# A nanobody interface with the RimO TRAM domain

The starting design is a nanobody that lays CDR3 across the strands of the TRAM domain of *Acidothermus cellulolyticus* RimO, the ribosomal protein uS12 methylthiotransferase, with CDR1 and CDR2 alongside.

Target sequence: RARLGETVDVLIDGVDDDRPDACYGYTEVQAVDVDGVTVLRDCSAARGALVRAEIVEIDGVDFLAAPVT

Starting design: EVQLLESGGGEVQPGGSLRLSCAASGFTFSDHSLSWYRQAPGKQREWVSTINSYGGARYAESVKGRFTISRDNAKNTLYLQMSSLRAEDTAVYYCAKYELIRDPGPRYPTLLPYWGQGTLVTVKP

Predicted complex (target, then binder):
Amino acid sequence: RARLGETVDVLIDGVDDDRPDACYGYTEVQAVDVDGVTVLRDCSAARGALVRAEIVEIDGVDFLAAPVT
Amino acid sequence: EVQLLESGGGEVQPGGSLRLSCAASGFTFSDHSLSWYRQAPGKQREWVSTINSYGGARYAESVKGRFTISRDNAKNTLYLQMSSLRAEDTAVYYCAKYELIRDPGPRYPTLLPYWGQGTLVTVKP
């Protein structure tokens, strides 16, 4: 289970050309199409990248995170 | 309506200190992470620091050891204590909050940023 303040690896699953400063992915505790997603702000990584990030908010099933690098 | 109002900017000598404040309203302050960003003339906005809802803080490498983020949940106020200021710290500083909005249909939620009007910090030569 992910916790606020925890540093996790986020596997980037998608980007949105209309929001180039955000990345969308999953931590190891989130099942694709079953659980929520993790949204990384201030992120420009490509699909398939692993980004270390801190979970800064939990909003229902979704996490908001910030890259630590 | 989310409102963020920064204050405390001004002119300061190199090596000096300032404390910025951000008065927040329109949301449950204690439940959310809050951030400072800055934008120098002619540059893109850059992240400075984030504090999560239970007080954990992170900093951009350029400000580590010089800046301290804090929050007072009783006053709905975010702070940035800046020390050892340098010319490159000159910028408009913004308090920021993000919201995730999950609508039916889309696979991903929408990331919606809020920030205030900013407060100018000038570090004189």

CDR1 meets target Glu57 and Arg41, while CDR2 pairs with target Glu54. CDR3 covers target Val37, Val39 and Leu64 and forms salt bridges with nearby aspartates. Numbering is sequential along each chain, and all edits are in the binder. The structures and binding effects are computational estimates that still require experimental testing.

## CDR3 and its flanking contacts

The variant p.Tyr108Asn/p.Pro109Met is predicted to be strongly damaging relative to the start. Binder Tyr108 originally hydrogen-bonds to target Asp13 and the Gly14 backbone, while Pro109 rests against target Val37, Val39 and Asp62. No reliable pose emerges, perhaps because removing both rings costs surface coverage and loop rigidity.

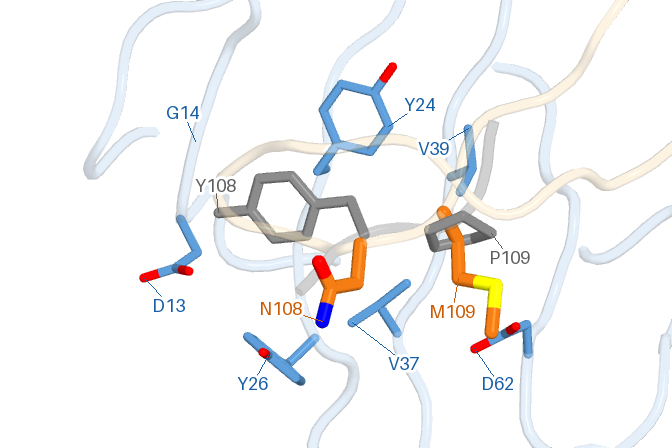
The edits p.Tyr108Asn/p.Pro109Met overlaid near target Asp13, Tyr24 and Val37, with old side chains gray, new ones orange and target residues blue. Each close-up shows one of several predicted models, with close polar atoms joined by dashes; a bond that most other predictions lack is treated as absent in the text.

For p.Arg58Tyr/p.Tyr108Val, the prediction is damaging. Binder position 58 trades its salt bridge with target Glu54 for a hydrogen bond and leaves target Val68. Valine at 108, short and lacking a hydroxyl, retains only the contact with target Tyr24.

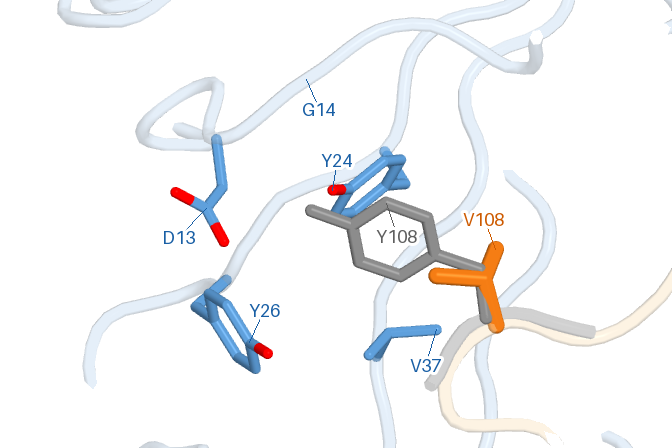
The edit p.Tyr108Val beside target Asp13, Tyr24 and Val37.

Combining p.Ser33Asp/p.Leu100Gln is predicted to be severely damaging. Binder Ser33 had hydrogen-bonded to target Glu57, and Leu100 had covered target Val39 and Leu64. The new placement is uncertain, but an acid beside glutamate and an amide over nonpolar residues are plausible liabilities.

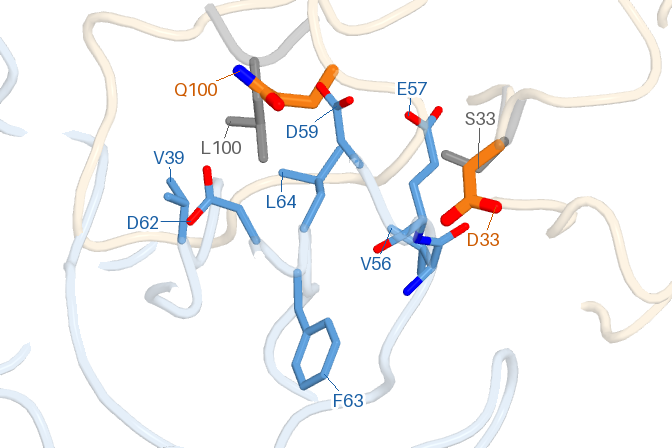
An overlay of p.Ser33Asp/p.Leu100Gln near target Val39, Glu57 and Leu64.

The variant p.Tyr98Gln/p.Tyr108Ile/p.Thr110Glu is expected to be strongly damaging. It removes the binder rings lying against target Arg41 and Tyr24, whereas Thr110 only grazed target Arg19. No dependable complex is available to separate these effects.

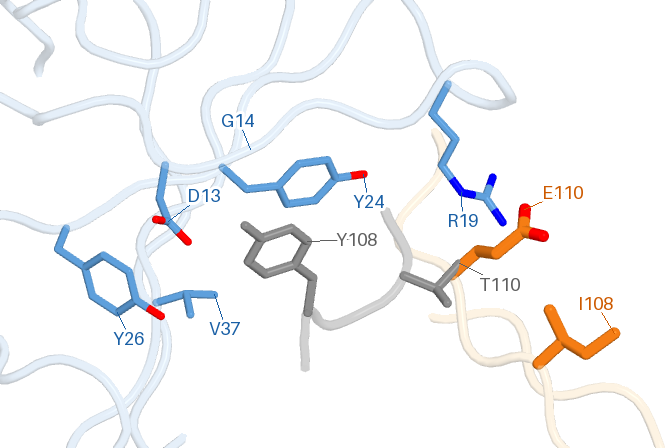
The edits p.Tyr108Ile/p.Thr110Glu superimposed near target Arg19 and Tyr24.

With p.Tyr108Arg/p.Thr110Ser, the computed effect is severely damaging. The tyrosine that fitted against target Gly14, Tyr24 and Val37 becomes a flexible cation. Arginine might suit the acidic surroundings, and the uncertain pose leaves the loss unexplained.

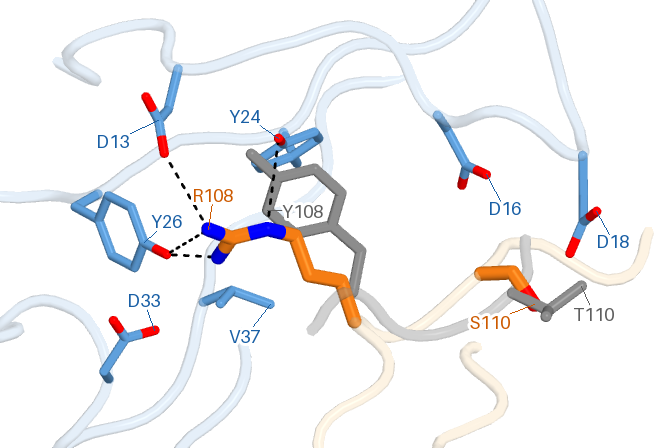
The edits p.Tyr108Arg/p.Thr110Ser near target Asp13, Asp16 and Tyr24.

The pair p.Arg107Leu/p.Pro109Ala is predicted to be strongly damaging. Leucine cannot reproduce the salt bridges from binder Arg107 to target Asp13 and Asp33, and alanine relaxes proline's backbone constraint. Either could explain why the binder is not reliably placed.

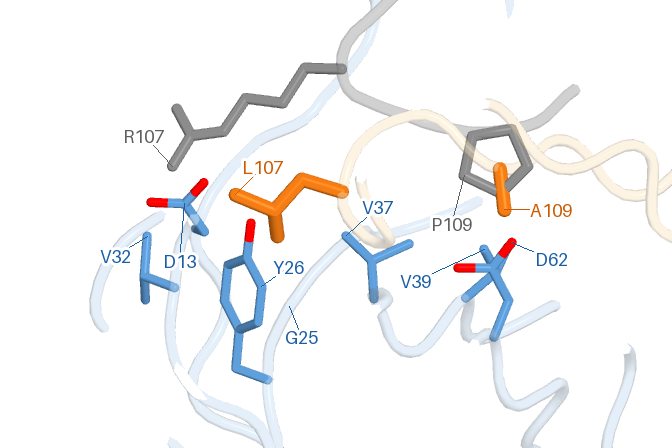
An overlay of p.Arg107Leu/p.Pro109Ala near target Asp13, Val37 and Val39.

## CDR2 together with CDR3

A severely damaging effect is predicted for p.Arg58Ile/p.Tyr98Asp. The binder gives up both the charge paired with target Glu54 and the ring against target Arg41. Aspartate could in principle pair with that arginine, but no credible pose supports this.

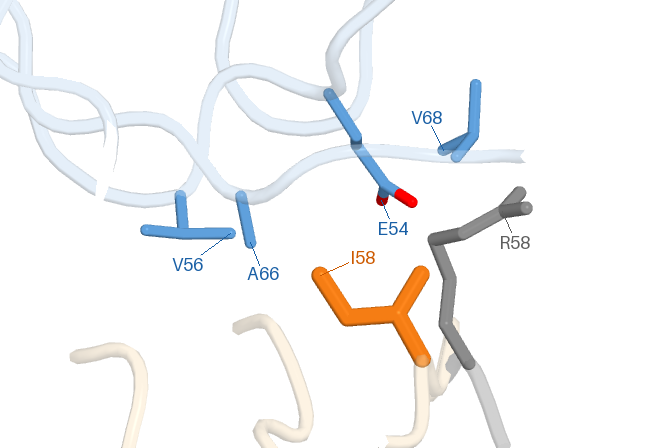
The edit p.Arg58Ile beside target Glu54, Val56 and Val68.

The variant p.Tyr54Lys/p.Arg58Lys/p.Tyr98Pro is modelled as strongly damaging. The original residues contact target Leu4, Glu54 and Arg41, respectively, and the new contacts are unresolved. Lysine preserves the charge at 58, so suspicion falls more on the added charge at 54 or proline's restricted backbone at 98.

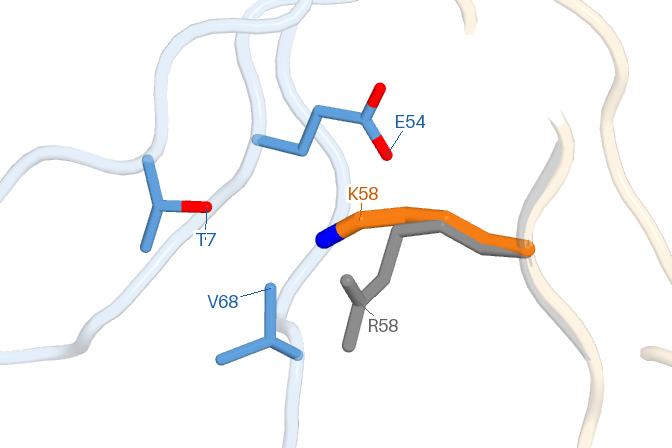
The edit p.Arg58Lys superimposed near target Thr7, Glu54 and Val68.

Introducing p.Asn52His/p.Arg107Val/p.Pro109His is predicted to be severely damaging. Binder Asn52 had made only glancing contacts. The lack of a settled pose may owe more to removing the charge at 107 and crowding target Val37 and Val39 with histidine.

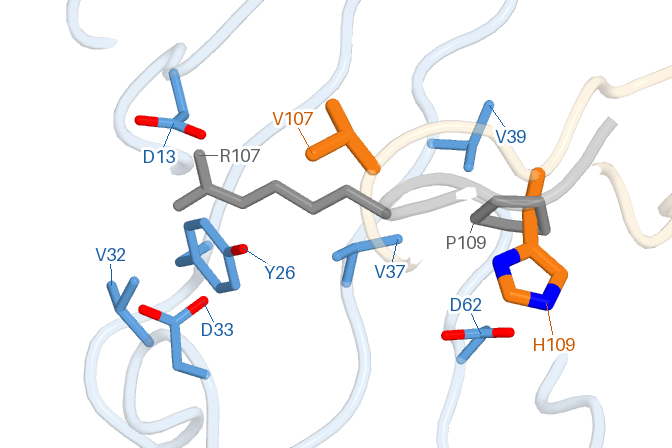
An overlay of p.Arg107Val/p.Pro109His near target Asp13, Asp33 and Val39.

The variant p.Tyr54Leu/p.Arg58Lys/p.Tyr108Arg is predicted to be advantageous and replaces the start as the running best. Binder Leu54 keeps the contact with target Leu4, Lys58 keeps the salt bridge to target Glu54, and Arg108 hydrogen-bonds to target Tyr24. Binder Asn52 also reaches target Leu4, but several contacts disappear, including the bridge from Arg107 to target Asp13. The contacts do not clearly explain the gain. Since Arg108 also appears in a damaging variant, its companions probably matter.

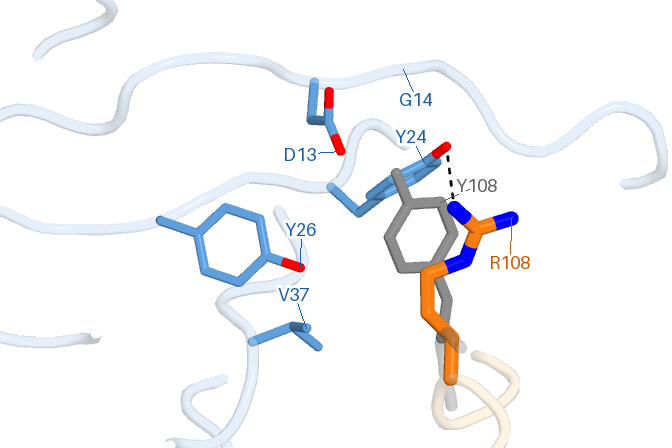
The edit p.Tyr108Arg beside target Asp13, Tyr24 and Val37.

## CDR1 and CDR3 around target Glu57, Arg41 and Arg19

On this new background, p.Ser33Met/p.Ser53Asp/p.Tyr98Arg is predicted to be strongly damaging. Methionine lacks the hydroxyl that bonded to target Glu57, and arginine puts a like charge where tyrosine met target Arg41. Repulsion is plausible, although the binding geometry is undetermined.

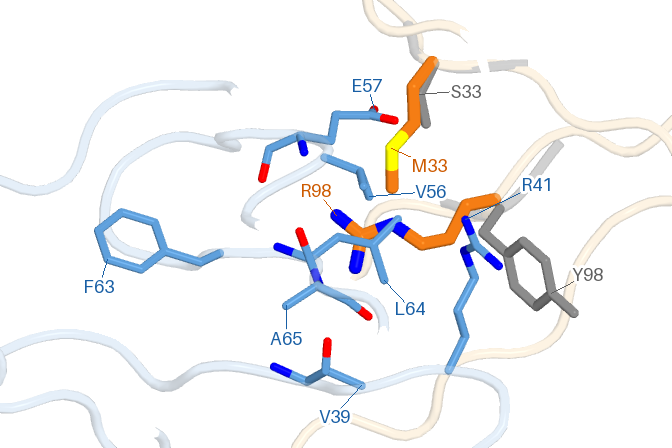
The edits p.Ser33Met/p.Tyr98Arg overlaid near target Arg41, Glu57 and Leu64.

For p.Ser33Thr/p.Tyr98His/p.Arg102Gln, the expected effect is severely damaging. Threonine retains a hydroxyl, but the ring against target Arg41 shrinks and the charge paired with target Asp62 vanishes. Together, these moderate substitutions yield no trustworthy pose.

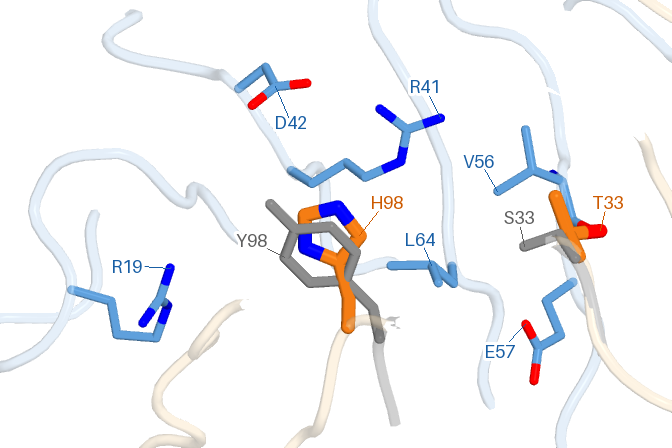
An overlay of p.Ser33Thr/p.Tyr98His near target Arg41 and Glu57.

The pair p.Ser33Arg/p.Tyr98Ala is computed to be strongly damaging. Arginine might complement target Glu57, but it is much longer than serine, and alanine would leave target Arg41 less covered. Neither idea can be checked without a reliable complex.

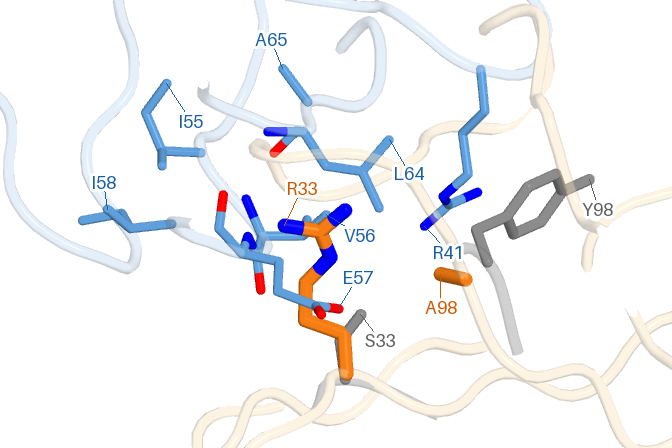
The edits p.Ser33Arg/p.Tyr98Ala superimposed near target Arg41, Val56 and Glu57.

The variant p.Pro106Arg/p.Pro113Leu is predicted to be tolerated, with essentially no change, and is not carried forward. Binder position 106 goes from no steady contact to brushing target Asp17, while Leu113 rests against target Arg19 as proline did. Contacts gained elsewhere, including a bridge from Arg108 to target Asp17, bring no evident benefit.

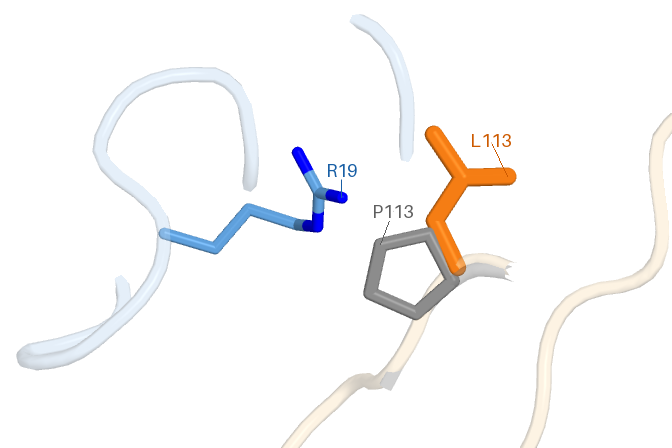
The edit p.Pro113Leu beside target Arg19.

With p.Ser33His/p.Pro113Thr, the prediction is advantageous, and both edits enter the running best. Binder His33 preserves serine's contacts with target Val56 and Glu57, adding a hydrogen bond to target Arg41 and packing against target Leu64. Thr113 hydrogen-bonds to target Arg19, which proline's side chain cannot do. Elsewhere, binder Asn52 gains a hydrogen bond to target Glu54 as Arg108 loses its own to target Tyr24. The added polar contacts may explain the gain, but neither edit is tested alone.

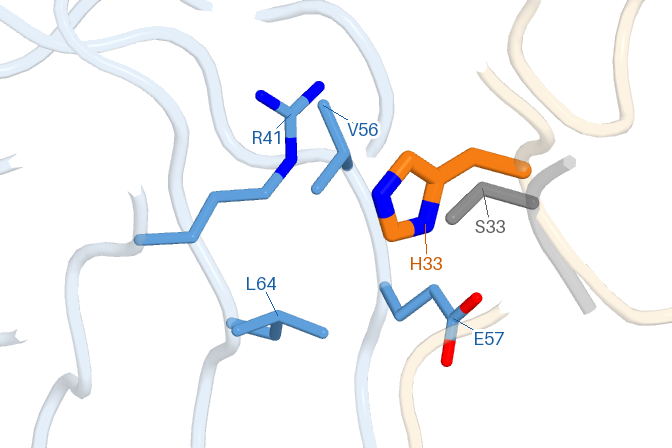
The edit p.Ser33His among target Arg41, Val56, Glu57 and Leu64.

Adding p.His32Gly/p.Leu112Ile is predicted to be damaging. Binder His32 had packed against and hydrogen-bonded to target Glu57, which glycine scarcely reaches. Position 112 only skims target Arg19 in either form, making the lost histidine the likelier cause.

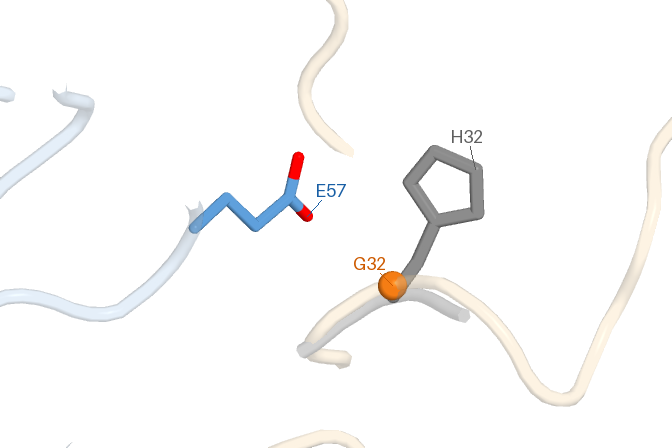
The edit p.His32Gly beside target Glu57.

## The acidic sites at target Glu54 and Asp13

The variant p.Lys58Arg/p.Arg108Tyr is predicted to be advantageous and becomes the running best, restoring two starting residues. Binder Arg58 keeps lysine's bridge to target Glu54 and also engages target Thr7 and Val68, consistent with its broader guanidinium group. Tyr108 gives up a salt bridge to target Asp17 but hydrogen-bonds to target Asp13 and covers Gly14 and Val37 as well as Tyr24. This suggests that Leu54 drove the earlier gain, although the backgrounds differ.

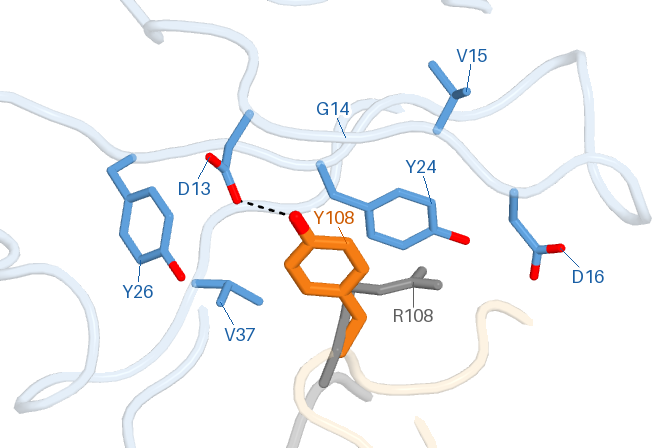
The edit p.Arg108Tyr among target Asp13, Gly14, Tyr24 and Val37.

Against that design, p.Arg58Asn/p.Tyr98Ile/p.Arg107Tyr is predicted to be strongly damaging. Binder Asn58 offers only a hydrogen bond to target Glu54, and Ile98 still meets target Arg41 but loses Leu64. Tyr107 exchanges the bridge to target Asp13 for a faint contact with target Tyr26. Lost charge pairing and reduced packing probably contribute.

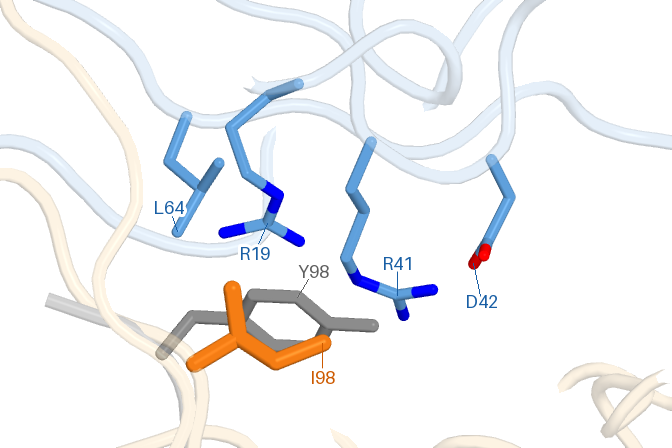
The edit p.Tyr98Ile near target Arg41 and Leu64.

## The whole interface

The overall best design carries p.Ser33His/p.Tyr54Leu/p.Pro113Thr. This combination is predicted to be strongly advantageous over the start, with a confidently modelled interface.

Final design: EVQLLESGGGEVQPGGSLRLSCAASGFTFSDHHLSWYRQAPGKQREWVSTINSLGGARYAESVKGRFTISRDNAKNTLYLQMSSLRAEDTAVYYCAKYELIRDPGPRYPTLLTYWGQGTLVTVKP

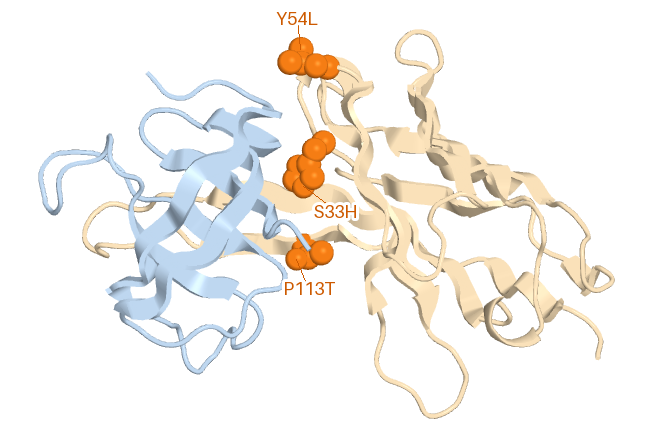
The final complex, with the target pale blue, the binder pale orange and side chains that differ from the start as orange spheres.

The predictions favor a binder that covers the target's nonpolar strand residues and pairs with the charges around them. Binder Leu100, Pro109 and Leu111 cover target Val39 and its neighbors, Tyr98 lies against target Arg41 and Leu64, and Tyr108 combines ring packing with a hydrogen bond. Arginines at binder positions 58, 102 and 107 meet target Glu54, Asp62 and Asp13, respectively. Histidines at 32 and 33 suit target Glu57, and the favored combination includes leucine at 54 and a small hydroxyl-bearing residue at 113, facing target Arg19.

The predictions argue against replacing binder Tyr98, Arg107 or Pro109, since every variant doing so fares far worse, and against trimming His32 to glycine or making Leu100 polar. Because all edits occur in combinations, these preferences remain inferences about individual positions.